# Fitting a minibinder to a bacterial response regulator

The starting design is a 90-residue minibinder that lays its four-stranded sheet against the helices and loops of a response regulator from Enterobacterales. Every structure and effect described here comes from computer prediction, and none has been measured.

Target: MNILLIEDETTKARKIINCLMESSEDNVIHTAKSVTSGIDAIHSDSFDLILLDMSLPTFDISKDEYGGKPQGFGGKEILREMLNYEMVTPVIVITAYEAFSENGDAGKVKEQTFNEIKEELELDYPTFYRGIVKYETIFNEWQNQLKTLIKLAE

Starting binder: MTLLEFAEELAKEYSNYPSVRIHVREPTKKKKEGFALVYVTKPGSEYPKYISIKAKRNPEDGSQEWTVFDPENRTKKYKVKGDKVEVIER

Structure prediction before any mutation:
């Protein structure tokens, strides 16, 4: 499969790539590390599957200054772009649970639960959204969940 | 008129906003599809609004068709020939 992985964290990206290559050596994986480069990629090539992180910077860091701070839901801009361009490439979201809790250091309700995100994605993007996986560093159950979702999206 | 010049003209509507950024991939003879992203941040907002402009180049005469996706406005299409820009379909 030609797979686009949109993920800015190197360690997480490497683990996802290793999981995909273990699943099939025929997988070809392209990576993008920001909203802008992710949008560049979806316009430049045809992919069979998109793996998307929600927390993404607006620009790759080396573009200019370091002006593109990570947006807690930067990945939604990619989903909106796909919706506007009527793209149908399957999308699986892979997100870390701590990414939602780190924005709550003011003690405010900035937290969106995993289930709330799942329901929103199902409601807003049914034509190409194919599921969400909670990424964890210690346990590897997310790998089995990812492999299951990939098989269902085929 | 180029897609960059059009995006810059569009961005002038937001000249009193604290932040406006533009990203462009021009269509060419070799790659007939291009796009632009205009990132605008309203006063008091933490996150930008993304306006996306889809561009297709006609290889026969180099004219272009631009489609503007603005989350706050209706989608608009433009036909572009040289310096002439005409609104088509809404």
């Amino acid at each position: 499969m030609n797979i686009l992985l949109i993920e800015d964290e190197t360690t997480k990206a490497r683990k996802i790539i290793n999981c995909l290559m273990e699943s099939s050596e025929d997988n070809v994986i392209h990576t993008a590390k920001s909203v802008t480069s992710g949008i560049d990629a979806i316009h430049s090539d045809s992919f069979d599957l998109i793996l998307l992180d929600m927390s993404l910077p607006t620009f790759d860091i080396s573009k200019d200054e370091y002006g593109g701070k990570p947006q807690g839901f930067g990945g939604k801009e990619i989903l909106r772009e796909m919706l506007n361009y009527e793209m149908v490439t399957p999308v699986i979201v892979i997100t870390a649970y701590e990414a939602f809790s780190e924005n709550g250091d003011a003690g405010k309700v900035k937290e969106q639960t995993f289930n709330e995100i799942k329901e929103e994605l199902e409601l807003d993007y049914p034509t190409f959204y194919r599921g969400i996986v909670k990424y964890e560093t210690i346990f590897n159950e997310w790998q089995n969940q990812l492999k299951t979702l990939i098989k269902l999206a085929e | 008129m180029t897609l960059l010049e059009f995006a810059e003209e569009l961005a002038k509507e937001y000249s009193n906003y604290p932040s406006v950024r533009i990203h462009v991939r021009e269509p060419t003879k070799k790659k007939k599809e291009g796009f632009a992203l205009v990132y605008v941040t309203k006063p008091g907002s933490e996150y930008p609004k993304y306006i996306s402009i889809k561009a297709k180049r006609n290889p026969e005469d180099g004219s272009q068709e631009w489609t503007v996706f603005d989350p706050e406005n209706r989608t608009k299409k433009y036909k572009v020939k040289g310096d002439k820009v005409e609104v088509i379909e809404r």

The binder's first two strands cover target Thr36, Ile39, Asp40 and His43, along with a loop carrying Thr58 and Phe59. Its other two strands meet target Glu77, Glu81, Asn84 and Tyr85. Each variant is built on the running best and compared with it.

## The central strands

Is predicted binding preserved in the F35Y/Y39I variant? Preserved and improved. On strand 2, the added hydroxyl of Tyr35 turns packing against target Asp40 into a hydrogen bond, while its ring touches His43 and Tyr85. Ile39 gives up the old hydrogen bond to target Thr36 but packs against it and Phe59. Either substitution could be responsible, and both carry forward.

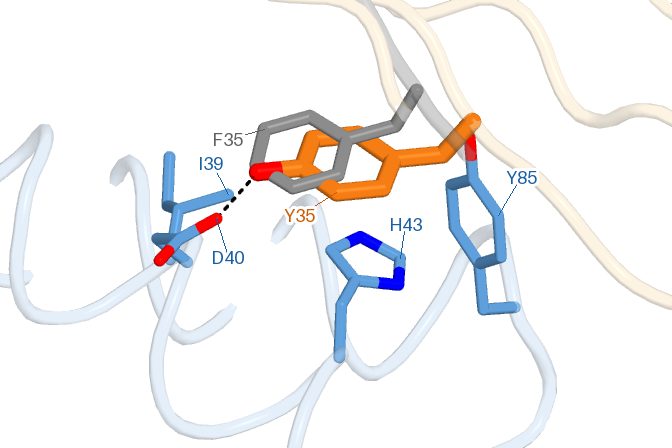
F35Y beside target Ile39, Asp40, His43 and Tyr85, with the old side chain in gray, the new one in orange and target residues in blue. These views use one predicted model apiece and draw its polar contacts as dashes; the text follows the consensus of the predictions, so the two can differ.

Is Y35F/K54R/T67V a predicted upgrade or downgrade? A downgrade. Phe35 cannot hydrogen-bond to target Asp40, Arg54 repeats the lysine's contacts with target Tyr85, and position 67 stays off the interface. The missing hydroxyl is a possible cause, though this variant doesn't isolate it.

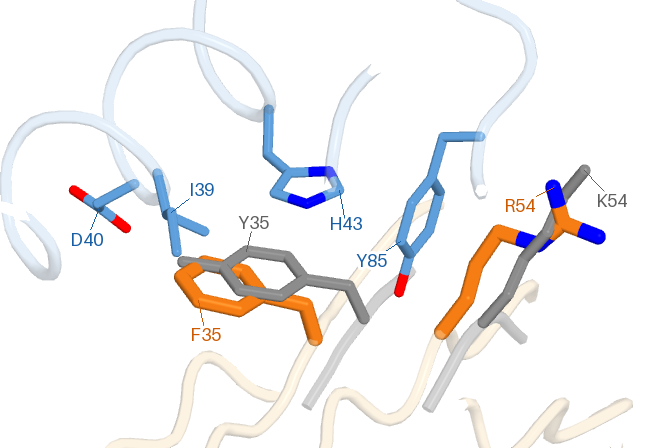
Y35F and K54R with target Ile39, Asp40, His43 and Tyr85.

What does I39F/K49E do to predicted affinity? It lowers it sharply, leaving no reliable placement for the binder. Ile39 had rested on target Thr36 and Phe59, while Lys49 on strand 3 had no steady partner. Either the larger ring or the reversed charge could be at fault.

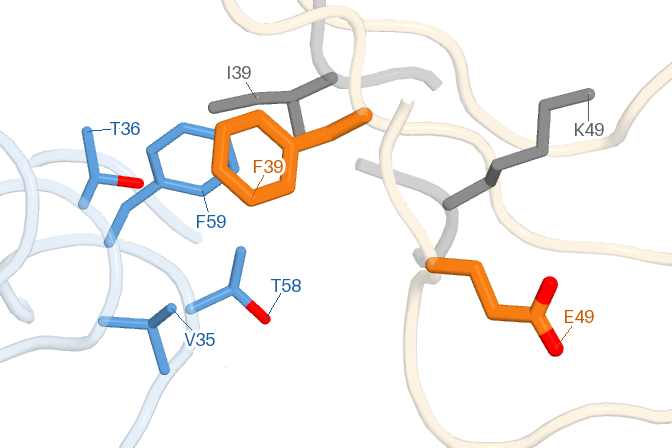
I39F and K49E with target Val35, Thr36, Thr58 and Phe59.

Does modelled binding survive R21L/I39F/Y50M? It does, with a large improvement. Leu21 on strand 1 replaces a charged side chain with a nonpolar one against target Phe59. Phe39 covers target Val35, Thr36 and Thr58, while flexible Met50 leaves Val35 and Thr58 and lies against target Ile39 and Glu77.

The gain comes despite lost hydrogen bonds to target His43, Arg80 and Tyr85, so better nonpolar packing is a plausible explanation. Phe39 is evidently acceptable in this company. All three substitutions join the running best.

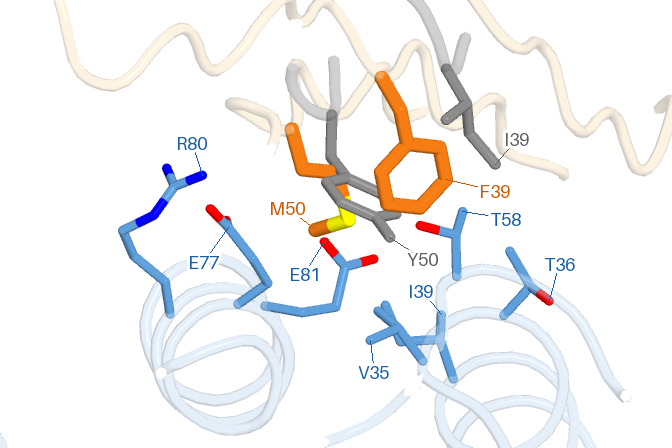
Y50M and I39F with target Val35, Thr36, Ile39, Thr58, Glu77, Arg80 and Glu81.

Is Y35Q/L37Q/F39Q expected to be a step up or down? A long step down, with no trustworthy docking. These strand 2 side chains had covered the target from Val35 to His43, with Leu37 on Thr36 and Ile39. Polar glutamines probably make a poor cover for that partly greasy surface.

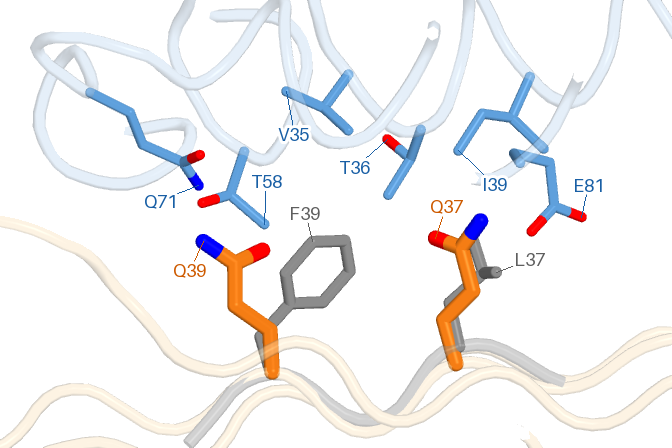
F39Q and L37Q, with the variant laid onto the earlier pose, near target Val35, Thr36, Ile39, Thr58, Gln71 and Glu81.

How does computed affinity respond to Y35M/L37V/K49Q? It falls steeply. Met35 keeps contact with target His43 but loses the Asp40 hydrogen bond, and the shorter Val37 only grazes target Ile39 and Glu81. Position 49 brushes target Glu77 as before. Being nonpolar seems insufficient on strand 2, where reach and shape probably matter too.

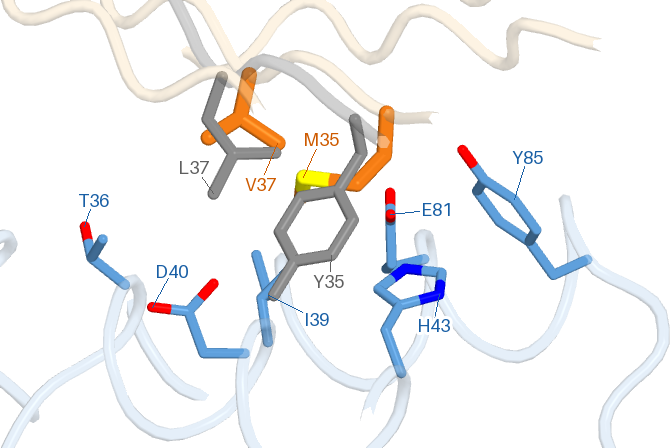
Y35M and L37V with target Thr36, Ile39, Asp40, His43, Glu81 and Tyr85.

## The binder's N-terminal end

Is predicted binding preserved with T2S/E8Q? Yes, essentially. Neither position 2, in the opening loop, nor position 8, in the first helix, holds a steady contact with the target before or after. The running best stays as it is.

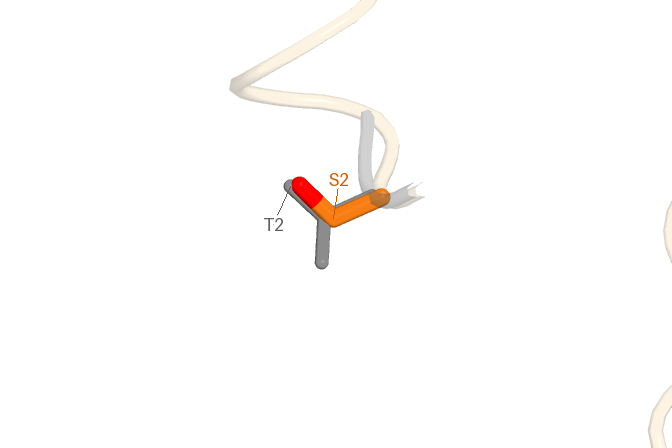
T2S, with no target residue close enough to draw.

## Across the sheet

Is L37P/S52V/F69L a modelled upgrade or downgrade? A severe downgrade, and the complex has no dependable arrangement. Proline removes a backbone hydrogen-bond donor and may distort strand 2. Valine cannot reproduce the hydrogen bond from Ser52 to target Glu81, and leucine replaces the strand 4 ring that lay on target Asn84. Any of these could contribute.

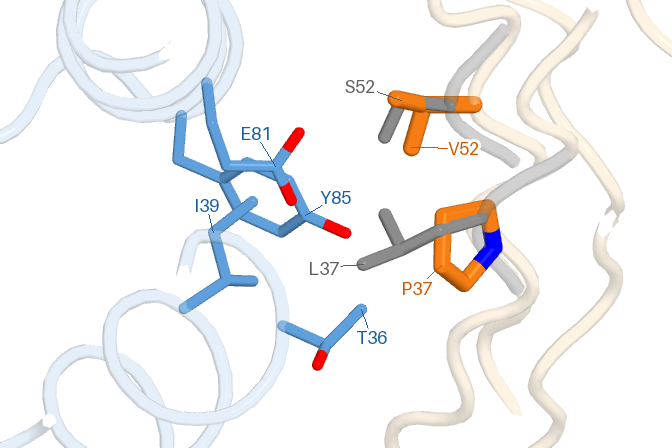
L37P and S52V, with the variant laid onto the earlier pose, near target Thr36, Ile39, Glu81 and Tyr85.

What does L21M/P48I/F69I do to expected affinity? It lowers it. Met21 reaches beyond target Phe59 to Thr58 and Tyr66, while Ile48 and Ile69 keep their predecessors' partners, target Gln71 and Asn84. Binder Tyr47 loses its contact with Gln71, perhaps because its loop loses proline's rigidity, but the contacts offer no clear explanation.

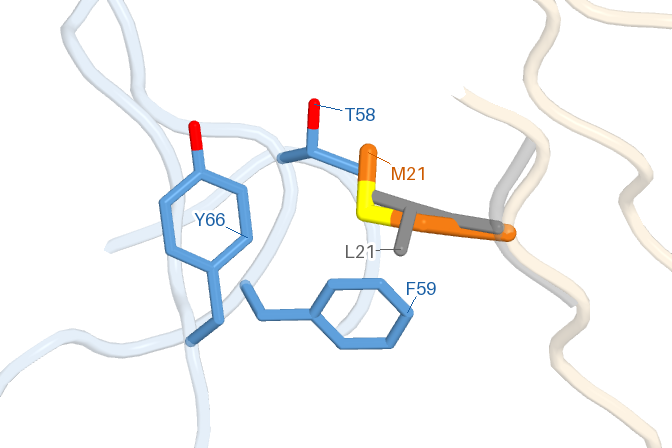
L21M with target Thr58, Phe59 and Tyr66.

## The loop before strand 3 and its neighbors

Does predicted binding hold up in E8Q/E46K? Yes, it is essentially unchanged. Gln8 remains off the interface. Lys46 picks up target Val109 where glutamate had no steady partner, but this peripheral contact brings no evident benefit, and neither substitution is kept.

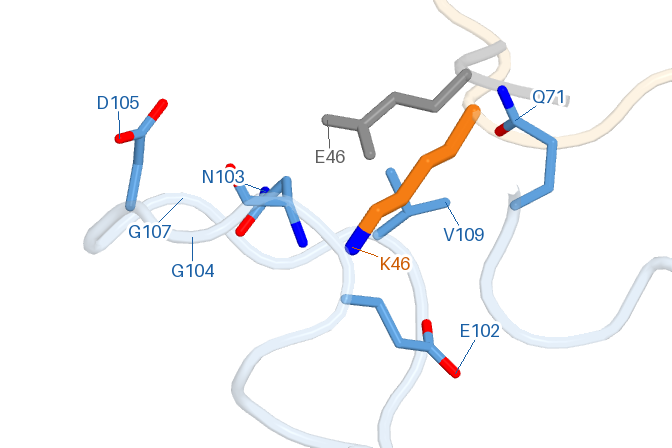
E46K with target Gln71, Val109 and nearby residues, including Glu102 and Asp105.

Does L37I/E46R/Y47W come out as a computed upgrade or downgrade? A downgrade. Trp47 spreads from target Gln71 across a patch including Val35, Pro57 and Thr58, and hydrogen-bonds to Glu77. Arg46 also reaches Gln71, though binder Pro48 loses it. Meanwhile, branched Ile37 keeps target Ile39 but lets go of Thr36. A poorer central fit may outweigh the extra loop contacts.

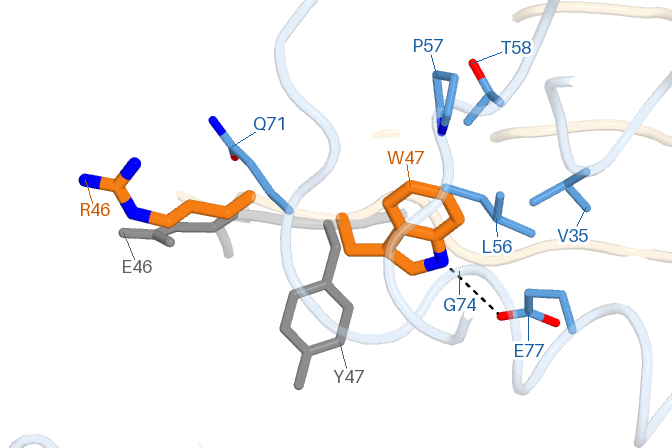
Y47W and E46R with target Val35, Leu56, Pro57, Thr58, Gln71, Gly74 and Glu77.

Where does F39L/Y47W/K54N take predicted affinity? Far lower. Leu39 retains only target Thr58, losing Val35 and Thr36. Trp47 now lies on target Gln71 and Phe73, and Asn54 adds a backbone hydrogen bond to target Tyr85. The lost ring at 39 is a likely cause, although tryptophan at 47 has now appeared in two setbacks.

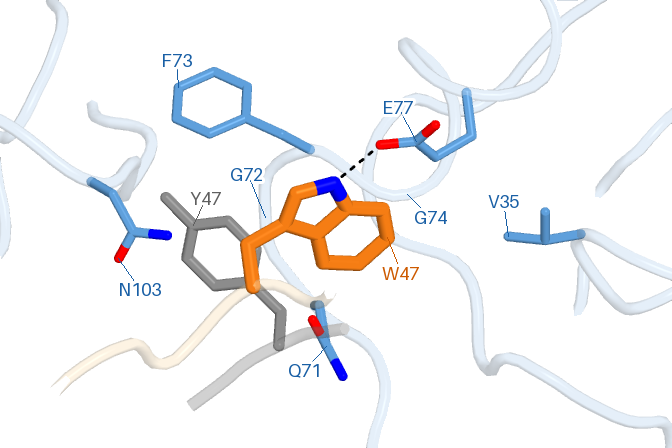
Y47W with target Val35, Gln71, Gly72, Phe73, Gly74, Glu77 and Asn103.

## The edges of the interface

Is modelled binding preserved in R25K/Y35F/Y47Q? Yes, it is about the same, and the running best stands. Lys25 on strand 1 loses arginine's salt bridge to target Asp40, and Phe35 trades its hydrogen bond there for packing on Asp40 and Ile39. Gln47 shifts from target Gln71 to Gly72 and hydrogen-bonds to the Phe73 backbone. Either those two bonds to Asp40 are dispensable here or the new contacts compensate.

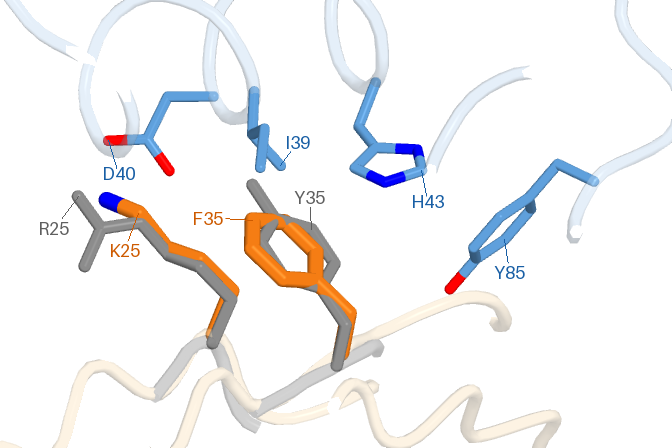
Y35F and R25K with target Ile39, Asp40, His43 and Tyr85.

Is M50Y/F69Y/P71F a predicted upgrade or downgrade? A major downgrade, with no convincing bound position. All three side chains grow, at sites that had touched target Ile39, Glu77, Arg80 and Asn84. Tyr50 was tolerated earlier but may crowd Phe39 in this setting, and replacing Pro71 could reshape its loop.

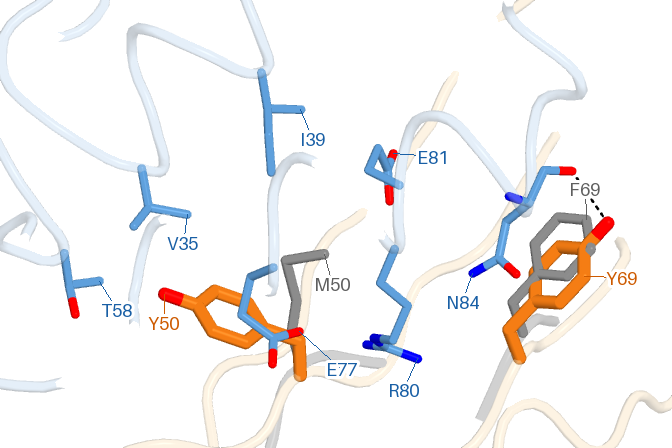
M50Y and F69Y with target Val35, Ile39, Thr58, Glu77, Arg80, Glu81 and Asn84.

What does L21E/D83N do to computed affinity? It cuts it heavily, and the binder docks differently. Glu21 has no steady partner where leucine lay on target Phe59, while loop position 83 stays out of contact. Placing a short, negatively charged side chain against an aromatic face is the likelier cause.

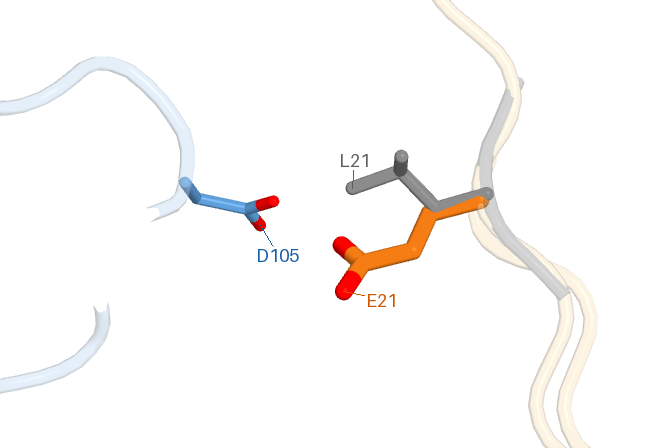
L21E near target Asp105, with the old binder laid onto the new pose.

## What the target wants

The best design overall carries R21L/F35Y/Y39F/Y50M relative to the start. Its predicted binding is far better, and its interface is modelled with confidence.

Final binder: MTLLEFAEELAKEYSNYPSVLIHVREPTKKKKEGYALVFVTKPGSEYPKMISIKAKRNPEDGSQEWTVFDPENRTKKYKVKGDKVEVIER

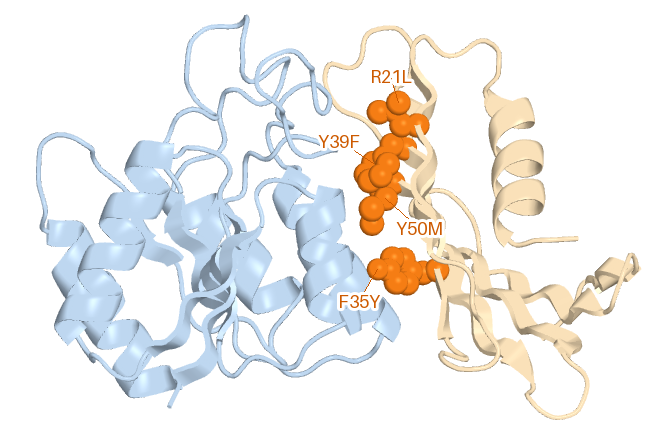
The final complex, with the target in pale blue, the binder in pale orange and side chains that differ from the start as orange spheres.

The predictions favor a well-fitted, largely nonpolar center: binder Leu37 on target Thr36 and Ile39, Phe39 over Val35, Thr36 and Thr58, Leu21 on Phe59, and flexible Met50 against Ile39 and Glu77. Binder position 35 suits an aromatic ring beside target Asp40 and His43, with the hydroxyl possibly optional.

Around that center, the best design keeps hydrogen bonds from binder His23 to target Asp40 and from Ser52 to Glu81, plus the salt bridge from Arg25 to Asp40. Binder Pro48, Phe69 and Pro71 rest on target Gln71, Asn84 and Arg80, respectively.

Because substitutions came in groups, individual credit is uncertain. Still, the predictions argue against glutamines along strand 2, replacing Leu37, shrinking Phe39, an acid at 21, or adding bulk at 50, 69 and 71 together. Extra contacts at the rim bring no predicted gain in the variants where the center loses its fit.